The target is a CBS domain-containing protein from Alphaproteobacteria, and the sequence here may be just one domain of it. The site combines a helical surface with a neighbouring strand and loop. The binder is a nanobody of 124 residues.

Target sequence: MYRIYSAPAGAEDIPPLERDRLLHKDVADMDEAIGWAAHMSRTGHAVLLIEGDDGTSLGAGEIASALRQRMS

Starting nanobody: QVQLQESGGGLVQAGGSLRLSCAASGRTSSINTMGWFRQAPGKEREFVAAILLKFNIPYDADSVKGRFAISRDNAKNTVYLQMNSLKPEDTAVYYCAASTSKSGMSDISRYDYWGQGTQVTVSS

Numbering runs sequentially along each chain and follows no antibody scheme. Every structure and outcome here is a model's prediction, untested by experiment.

At the start, the nanobody's CDR2 loop lies against target M30 and the helix spanning G61 to Q69, while CDR3 meets target D54 through S57 and reaches E62. Each candidate makes swaps in the nanobody and is compared with the current lead, initially the starting design.

What happens when CDR2 takes I57R and P58S? Predicted binding is much weaker, and the model finds no reliable pose. In the current lead, I57 rests against target M30 and A66, while P58 touches target Q69 and hydrogen-bonds through its backbone to S65. A long, charged arginine may suit that nonpolar patch poorly, though either swap could be responsible.

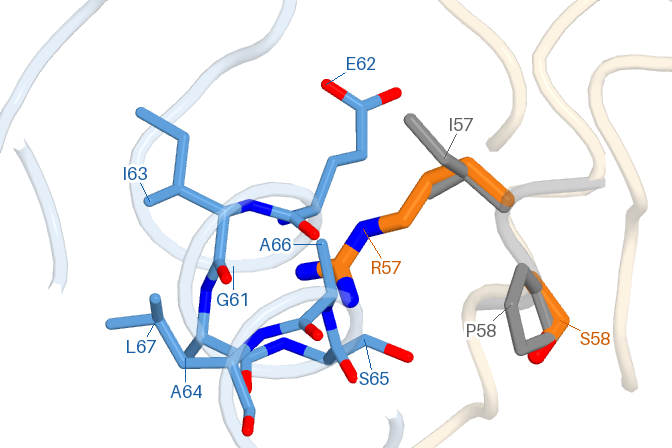
I57R and P58S laid onto the earlier design's pose near target G61 to L67, with old side chains gray, new ones orange and target residues blue. These views use one predicted model apiece and draw its polar contacts as dashes; a bond that most other predictions lack is treated as absent in the text.

How do L52I in CDR2 and K102P in CDR3 fare? The candidate scores below the current lead. Position 52 only grazes the target either way. P102 still lies against target G55 and T56 but loses lysine's hydrogen bonds to the backbone of target D54 and S57. Proline has no backbone NH to donate, which may matter beside a strand. Binder K54 gains a salt bridge to target D54, evidently too little to compensate.

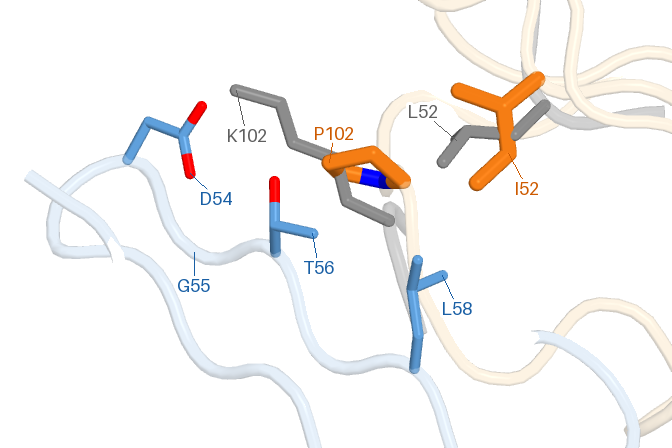
K102P and L52I with target D54, G55, T56 and L58.

What about K102H and S103N, both in CDR3? The modelled interaction gets weaker. H102 keeps the hydrogen bond to target D54, and N103 touches target S57 as serine did. However, the backbone bond from position 102 to target S57 disappears, as does the one from binder M105 to target E62. Binder K54 again pairs with target D54, so the lost backbone bonds look like the more telling change.

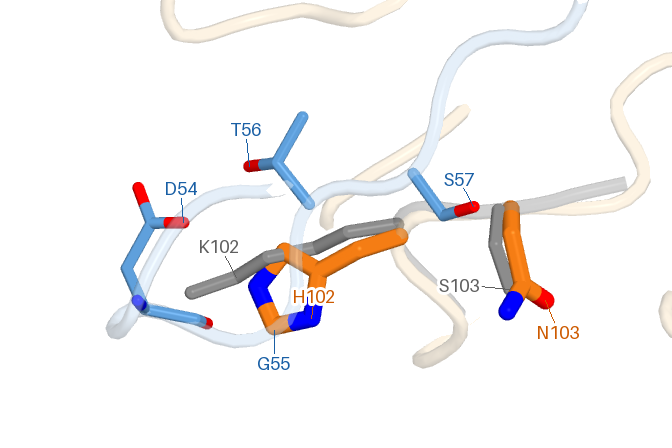
K102H and S103N with target D54, G55, T56 and S57.

What do F55Y and I57L do in CDR2? They are predicted to weaken binding greatly, leaving no dependable pose. Both original residues lie against target M30, and I57 also meets A66. Adding a hydroxyl and moving a branch point are small chemical changes, so this patch may demand a close fit.

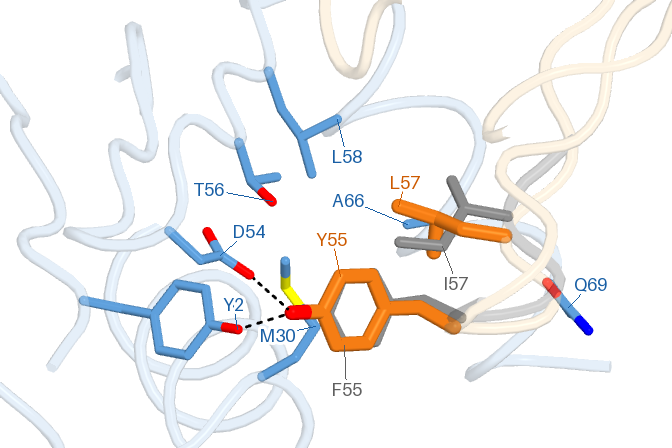
F55Y and I57L with target Y2, M30, D54, L58 and A66.

And if F55Y is paired with its neighbour N56T? This candidate comes out behind in the prediction. Y55 stays against target M30 and adds hydrogen bonds to target Y2 and D54, while binder K102 gains a salt bridge to that D54. T56, however, only brushes target Q69, losing the backbone hydrogen bond that N56 made. A pose survives with tyrosine here, which points toward I57L as the cause of the previous collapse.

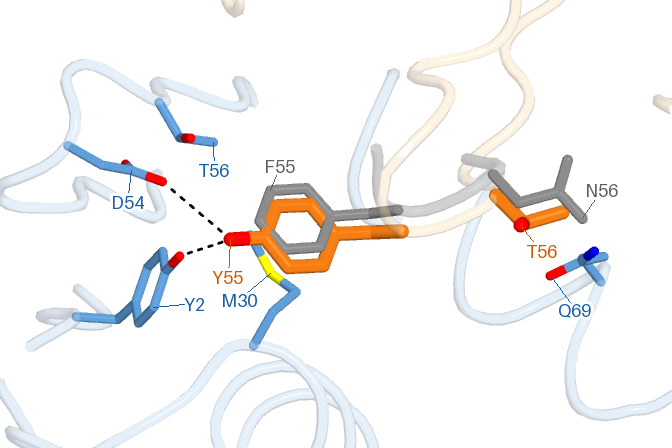
F55Y and N56T with target Y2, M30, D54, T56 and Q69.

How does F55Y do alongside I57Q? The candidate scores far below the current lead, and the model cannot place it with confidence. Glutamine brings a polar amide to where isoleucine touched target M30 and A66, side chains that offer it little hydrogen bonding.

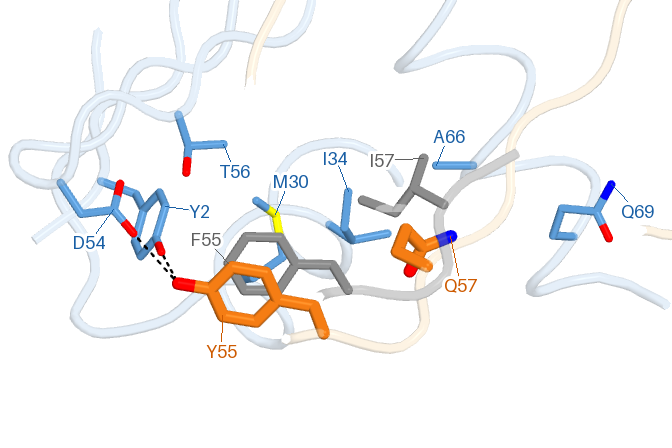
F55Y and I57Q with target Y2, M30, I34, D54 and A66.

What follows from P58T in CDR2 and I108L in CDR3? Predicted binding is stronger, and this candidate becomes the current lead. T58 keeps proline's backbone bond to target S65 and its contact with Q69, then adds backbone and side-chain hydrogen bonds to Q69. Threonine supplies an NH and a hydroxyl that proline lacks, a good match for glutamine's amide. Position 108 has no lasting target contact before or after, so T58 is the likelier contributor, although the swaps are not separated.

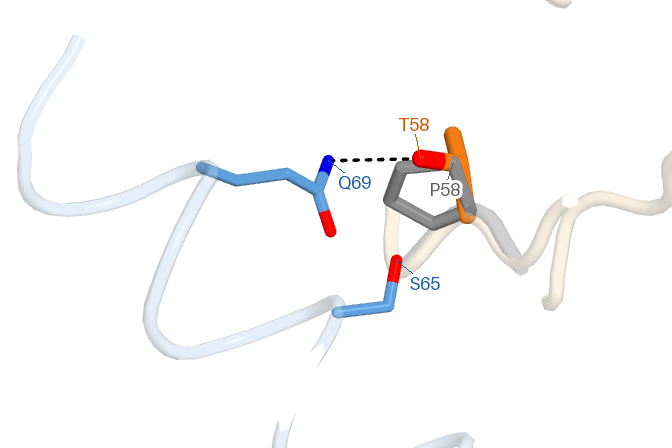
P58T with target S65 and Q69.

On this new lead, what do F55Y and I57T bring? The modelled interaction gets much weaker, with no trustworthy pose. Threonine branches like isoleucine but is shorter and polar, so it probably covers the patch at target M30 and A66 poorly. Together with the arginine, leucine and glutamine results, this suggests that binder position 57 needs both isoleucine's shape and its nonpolar character.

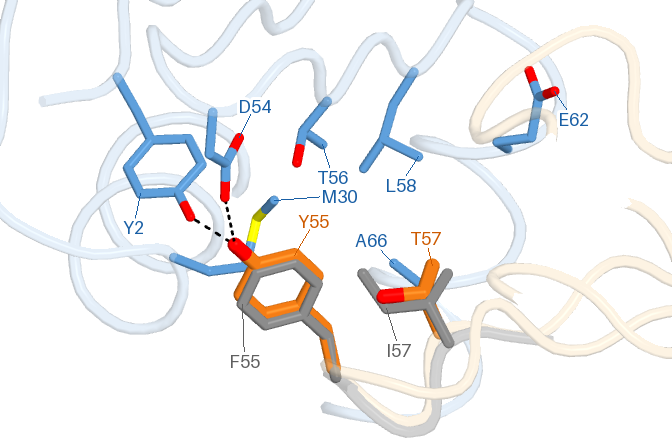
F55Y and I57T with target Y2, M30, L58, E62 and A66.

What is the effect of F55Q in CDR2 with M105G in CDR3? The candidate falls far behind in the prediction and has no settled pose. Glutamine removes the ring that lay on target M30. Glycine removes the side chain that lay on target E62 and may loosen the backbone that hydrogen-bonded to it. With both loops changed, the loss cannot be assigned to one.

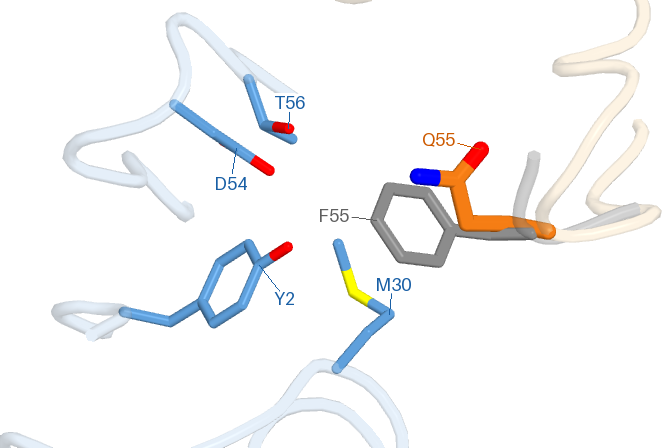
F55Q with target Y2, M30, D54 and T56.

Where do N56Q and Y59F, both in CDR2, leave the design? Predicted binding is far weaker. Q56 loses asparagine's backbone bond to target Q69 and keeps no regular contact. Y59 lay on target G61 and E62, whereas F59 touches target L58, E62, S65 and A66. Binder I57 now reaches target I34, and binder D60 bonds to target S65 while T58 lets go of it. The loop appears to have shifted, and its new contacts do not make up for the old arrangement.

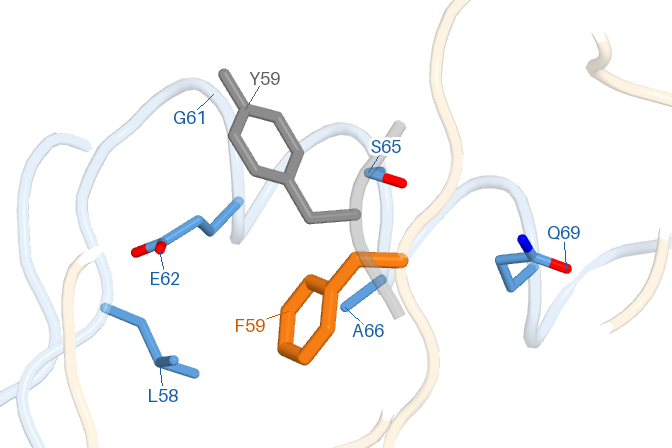
Y59F with target L58, G61, E62, S65, A66 and Q69.

How about Y59V in CDR2 with S103I in CDR3? This pair scores far below the current lead. V59 touches target E62 and S65 but no longer G61, and I103 meets target S57 as serine did. Glycine leaves an open patch on a helix that a flat ring may cover better than valine can. Still, the modest contact changes do not fully explain so large a drop.

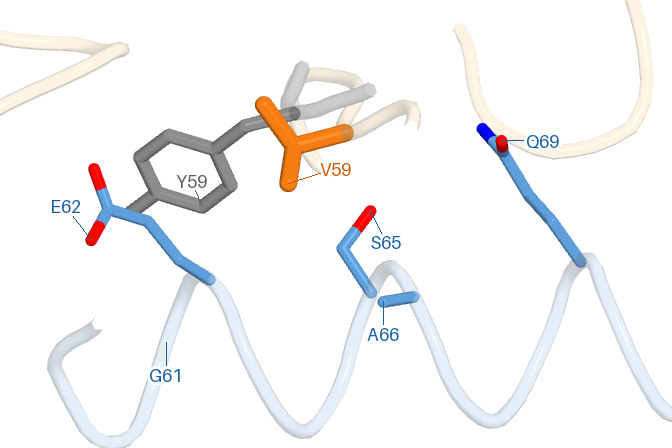
Y59V with target G61, E62, S65, A66 and Q69.

What if CDR2 carries F55Y and T58K? These swaps are predicted to weaken binding. Y55 remains on target M30 and bonds to Y2, and binder K102 gains a salt bridge to target D54. K58 preserves the backbone bonds to target S65 and Q69 but lacks threonine's side-chain bond to Q69. That is consistent with a short hydroxyl side chain being useful here.

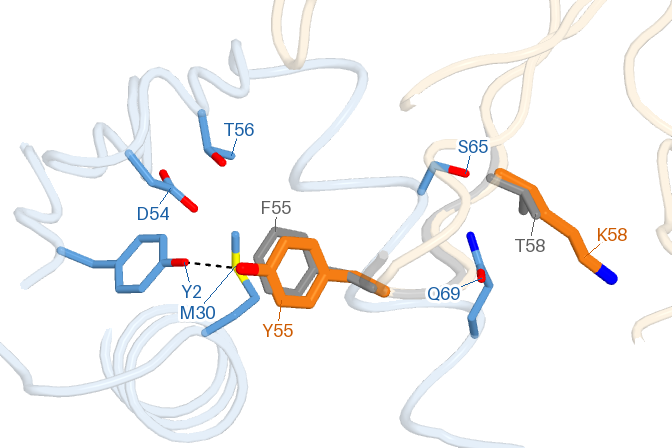
F55Y and T58K with target Y2, M30, D54, S65 and Q69.

And with F55P and T58V at the same positions? The modelled interaction is far weaker. P55 still touches target M30, though proline is smaller and constrains the loop. Valine resembles threonine without the hydroxyl, and V58 keeps the bond to target S65 but loses its hydrogen bonds to Q69. Binder K102 also loses its bond to target D54. New contacts, from binder I57 to target L58 and from binder D60 and K65 to target R68, do not offset this.

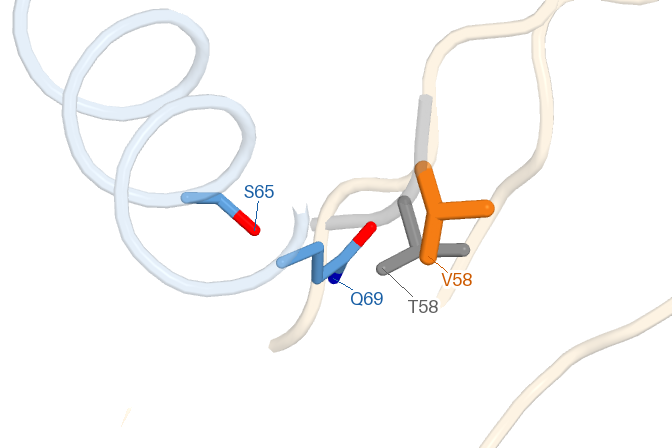
T58V with target S65 and Q69.

What comes of K102L and S103G in CDR3? The candidate comes out ahead in the prediction and is carried forward as the current lead. L102 gives up lysine's hydrogen bond to target D54 but lies along D54, G55 and T56 and keeps the backbone bond to S57. G103 makes only light contact with the target, while binder G104 gains a backbone bond to target E62. Binder K54 forms its salt bridge to target D54, and binder I57 slips off target M30. Glycine's flexibility may let the loop settle closer, but neither swap can be credited alone.

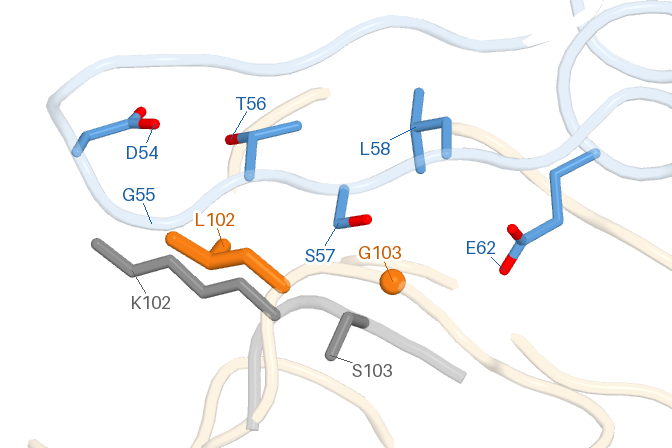
K102L and S103G with target D54 through L58 and E62.

How does CDR2 respond to F55D and T58D? Predicted binding is much weaker, and no convincing pose emerges. In the current lead, F55 rests on target Y2 and M30, and T58 bonds to target S65 and Q69. Aspartate at 55 would put a negative charge on a largely nonpolar surface near target D54, and aspartate at 58 cannot donate a hydrogen bond as threonine's hydroxyl does.

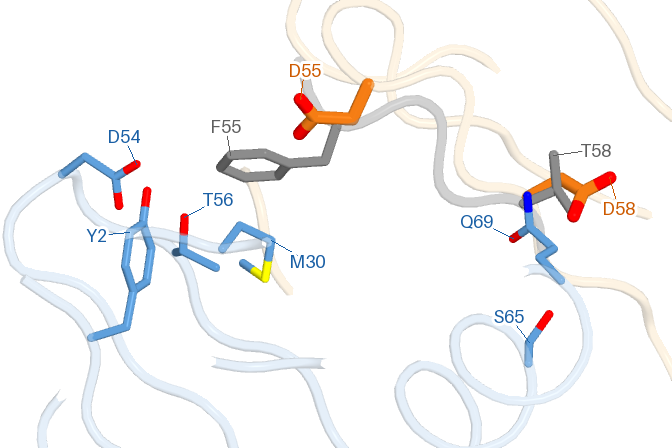
T58D and F55D laid onto the earlier design's pose, with target Y2, M30, D54, S65 and Q69.

What do histidines do in CDR2, as F55H and Y59H? The candidate scores below the current lead. Both rings keep their predecessors' contacts, with H55 adding a hydrogen bond to target Y2 and H59 one to target S65. Binder I57 regains target M30, but T58 loses its backbone bond to target S65 and its packing against Q69. The smaller, more polar rings may seat the loop less well.

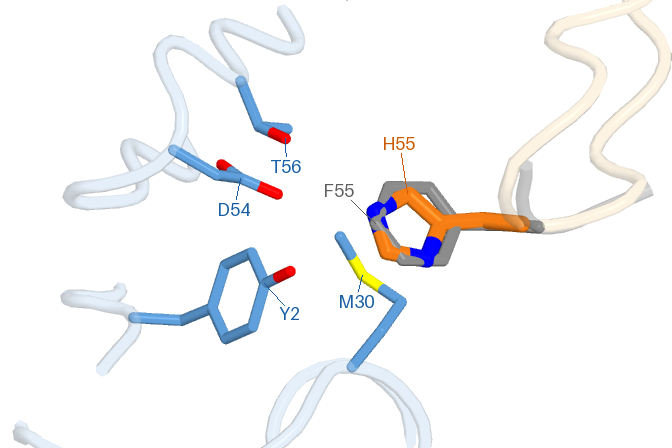
F55H with target Y2, M30, D54 and T56.

What happens with Y59L in CDR2 and L102Y in CDR3? The modelled interaction weakens sharply. Y102 reproduces leucine's contacts with target D54 through S57, including the backbone bond. L59, though, only skims target G61, E62 and S65. Losing the ring against the helix is the more visible explanation, although a cost from the bulkier Y102 cannot be excluded.

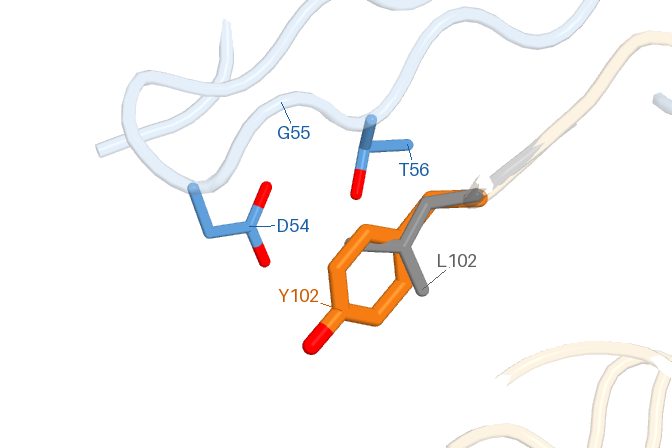
L102Y with target D54, G55 and T56.

How does F55Y in CDR2 fare with T100V in CDR3? The pair comes out behind in the prediction. Y55 keeps the contacts with target Y2 and M30 and adds hydrogen bonds to Y2 and D54, while position 100 stays clear of the target. The contacts do not explain the loss. Burying a hydroxyl may cost more than its bonds return, or valine may alter CDR3 from within.

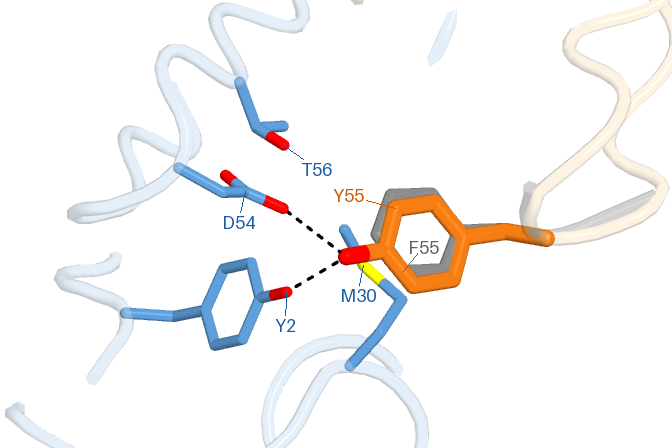
F55Y with target Y2, M30, D54 and T56.

The best design overall carries P58T, K102L, S103G and I108L. Its predicted binding is much stronger than the starting design's, and the model has moderate confidence in its interface.

Final nanobody: QVQLQESGGGLVQAGGSLRLSCAASGRTSSINTMGWFRQAPGKEREFVAAILLKFNITYDADSVKGRFAISRDNAKNTVYLQMNSLKPEDTAVYYCAASTSLGGMSDLSRYDYWGQGTQVTVSS

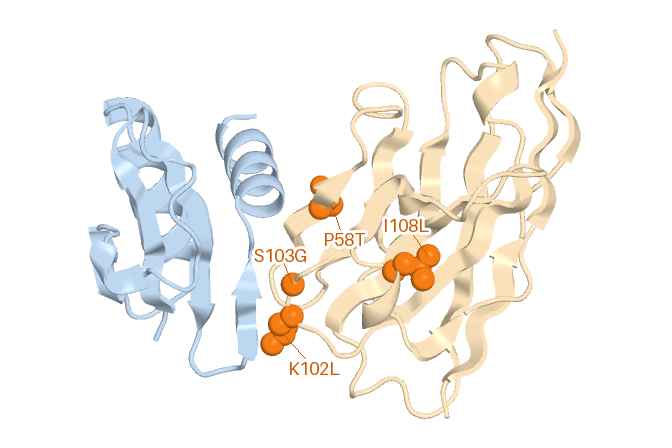
The whole final complex, with the target pale blue, the binder pale orange and side chains that differ from the start as orange spheres.

Since the swaps came in pairs, the preferences at single positions are inferences. In CDR2, the predictions favor phenylalanine at 55 against target Y2 and M30, isoleucine at 57 against target A66, and tyrosine at 59 over target G61 and E62. Between them, they favor asparagine at 56, whose backbone bonds to target Q69, and threonine at 58, which bonds to target S65 and Q69.

In CDR3, they favor leucine at 102 with glycine at 103, keeping a backbone bond to target S57 and letting binder G104 and M105 bond to target E62. The salt bridge from binder K54 to target D54 belongs to this arrangement, but it also appears in candidates that fall behind.

The predictions argue against replacing binder I57, removing the rings at 55 or 59, or putting proline at 102. They also argue against chasing extra polar contacts around target Y2 and D54 at the expense of close packing and the backbone bonds to target S57, E62, S65 and Q69.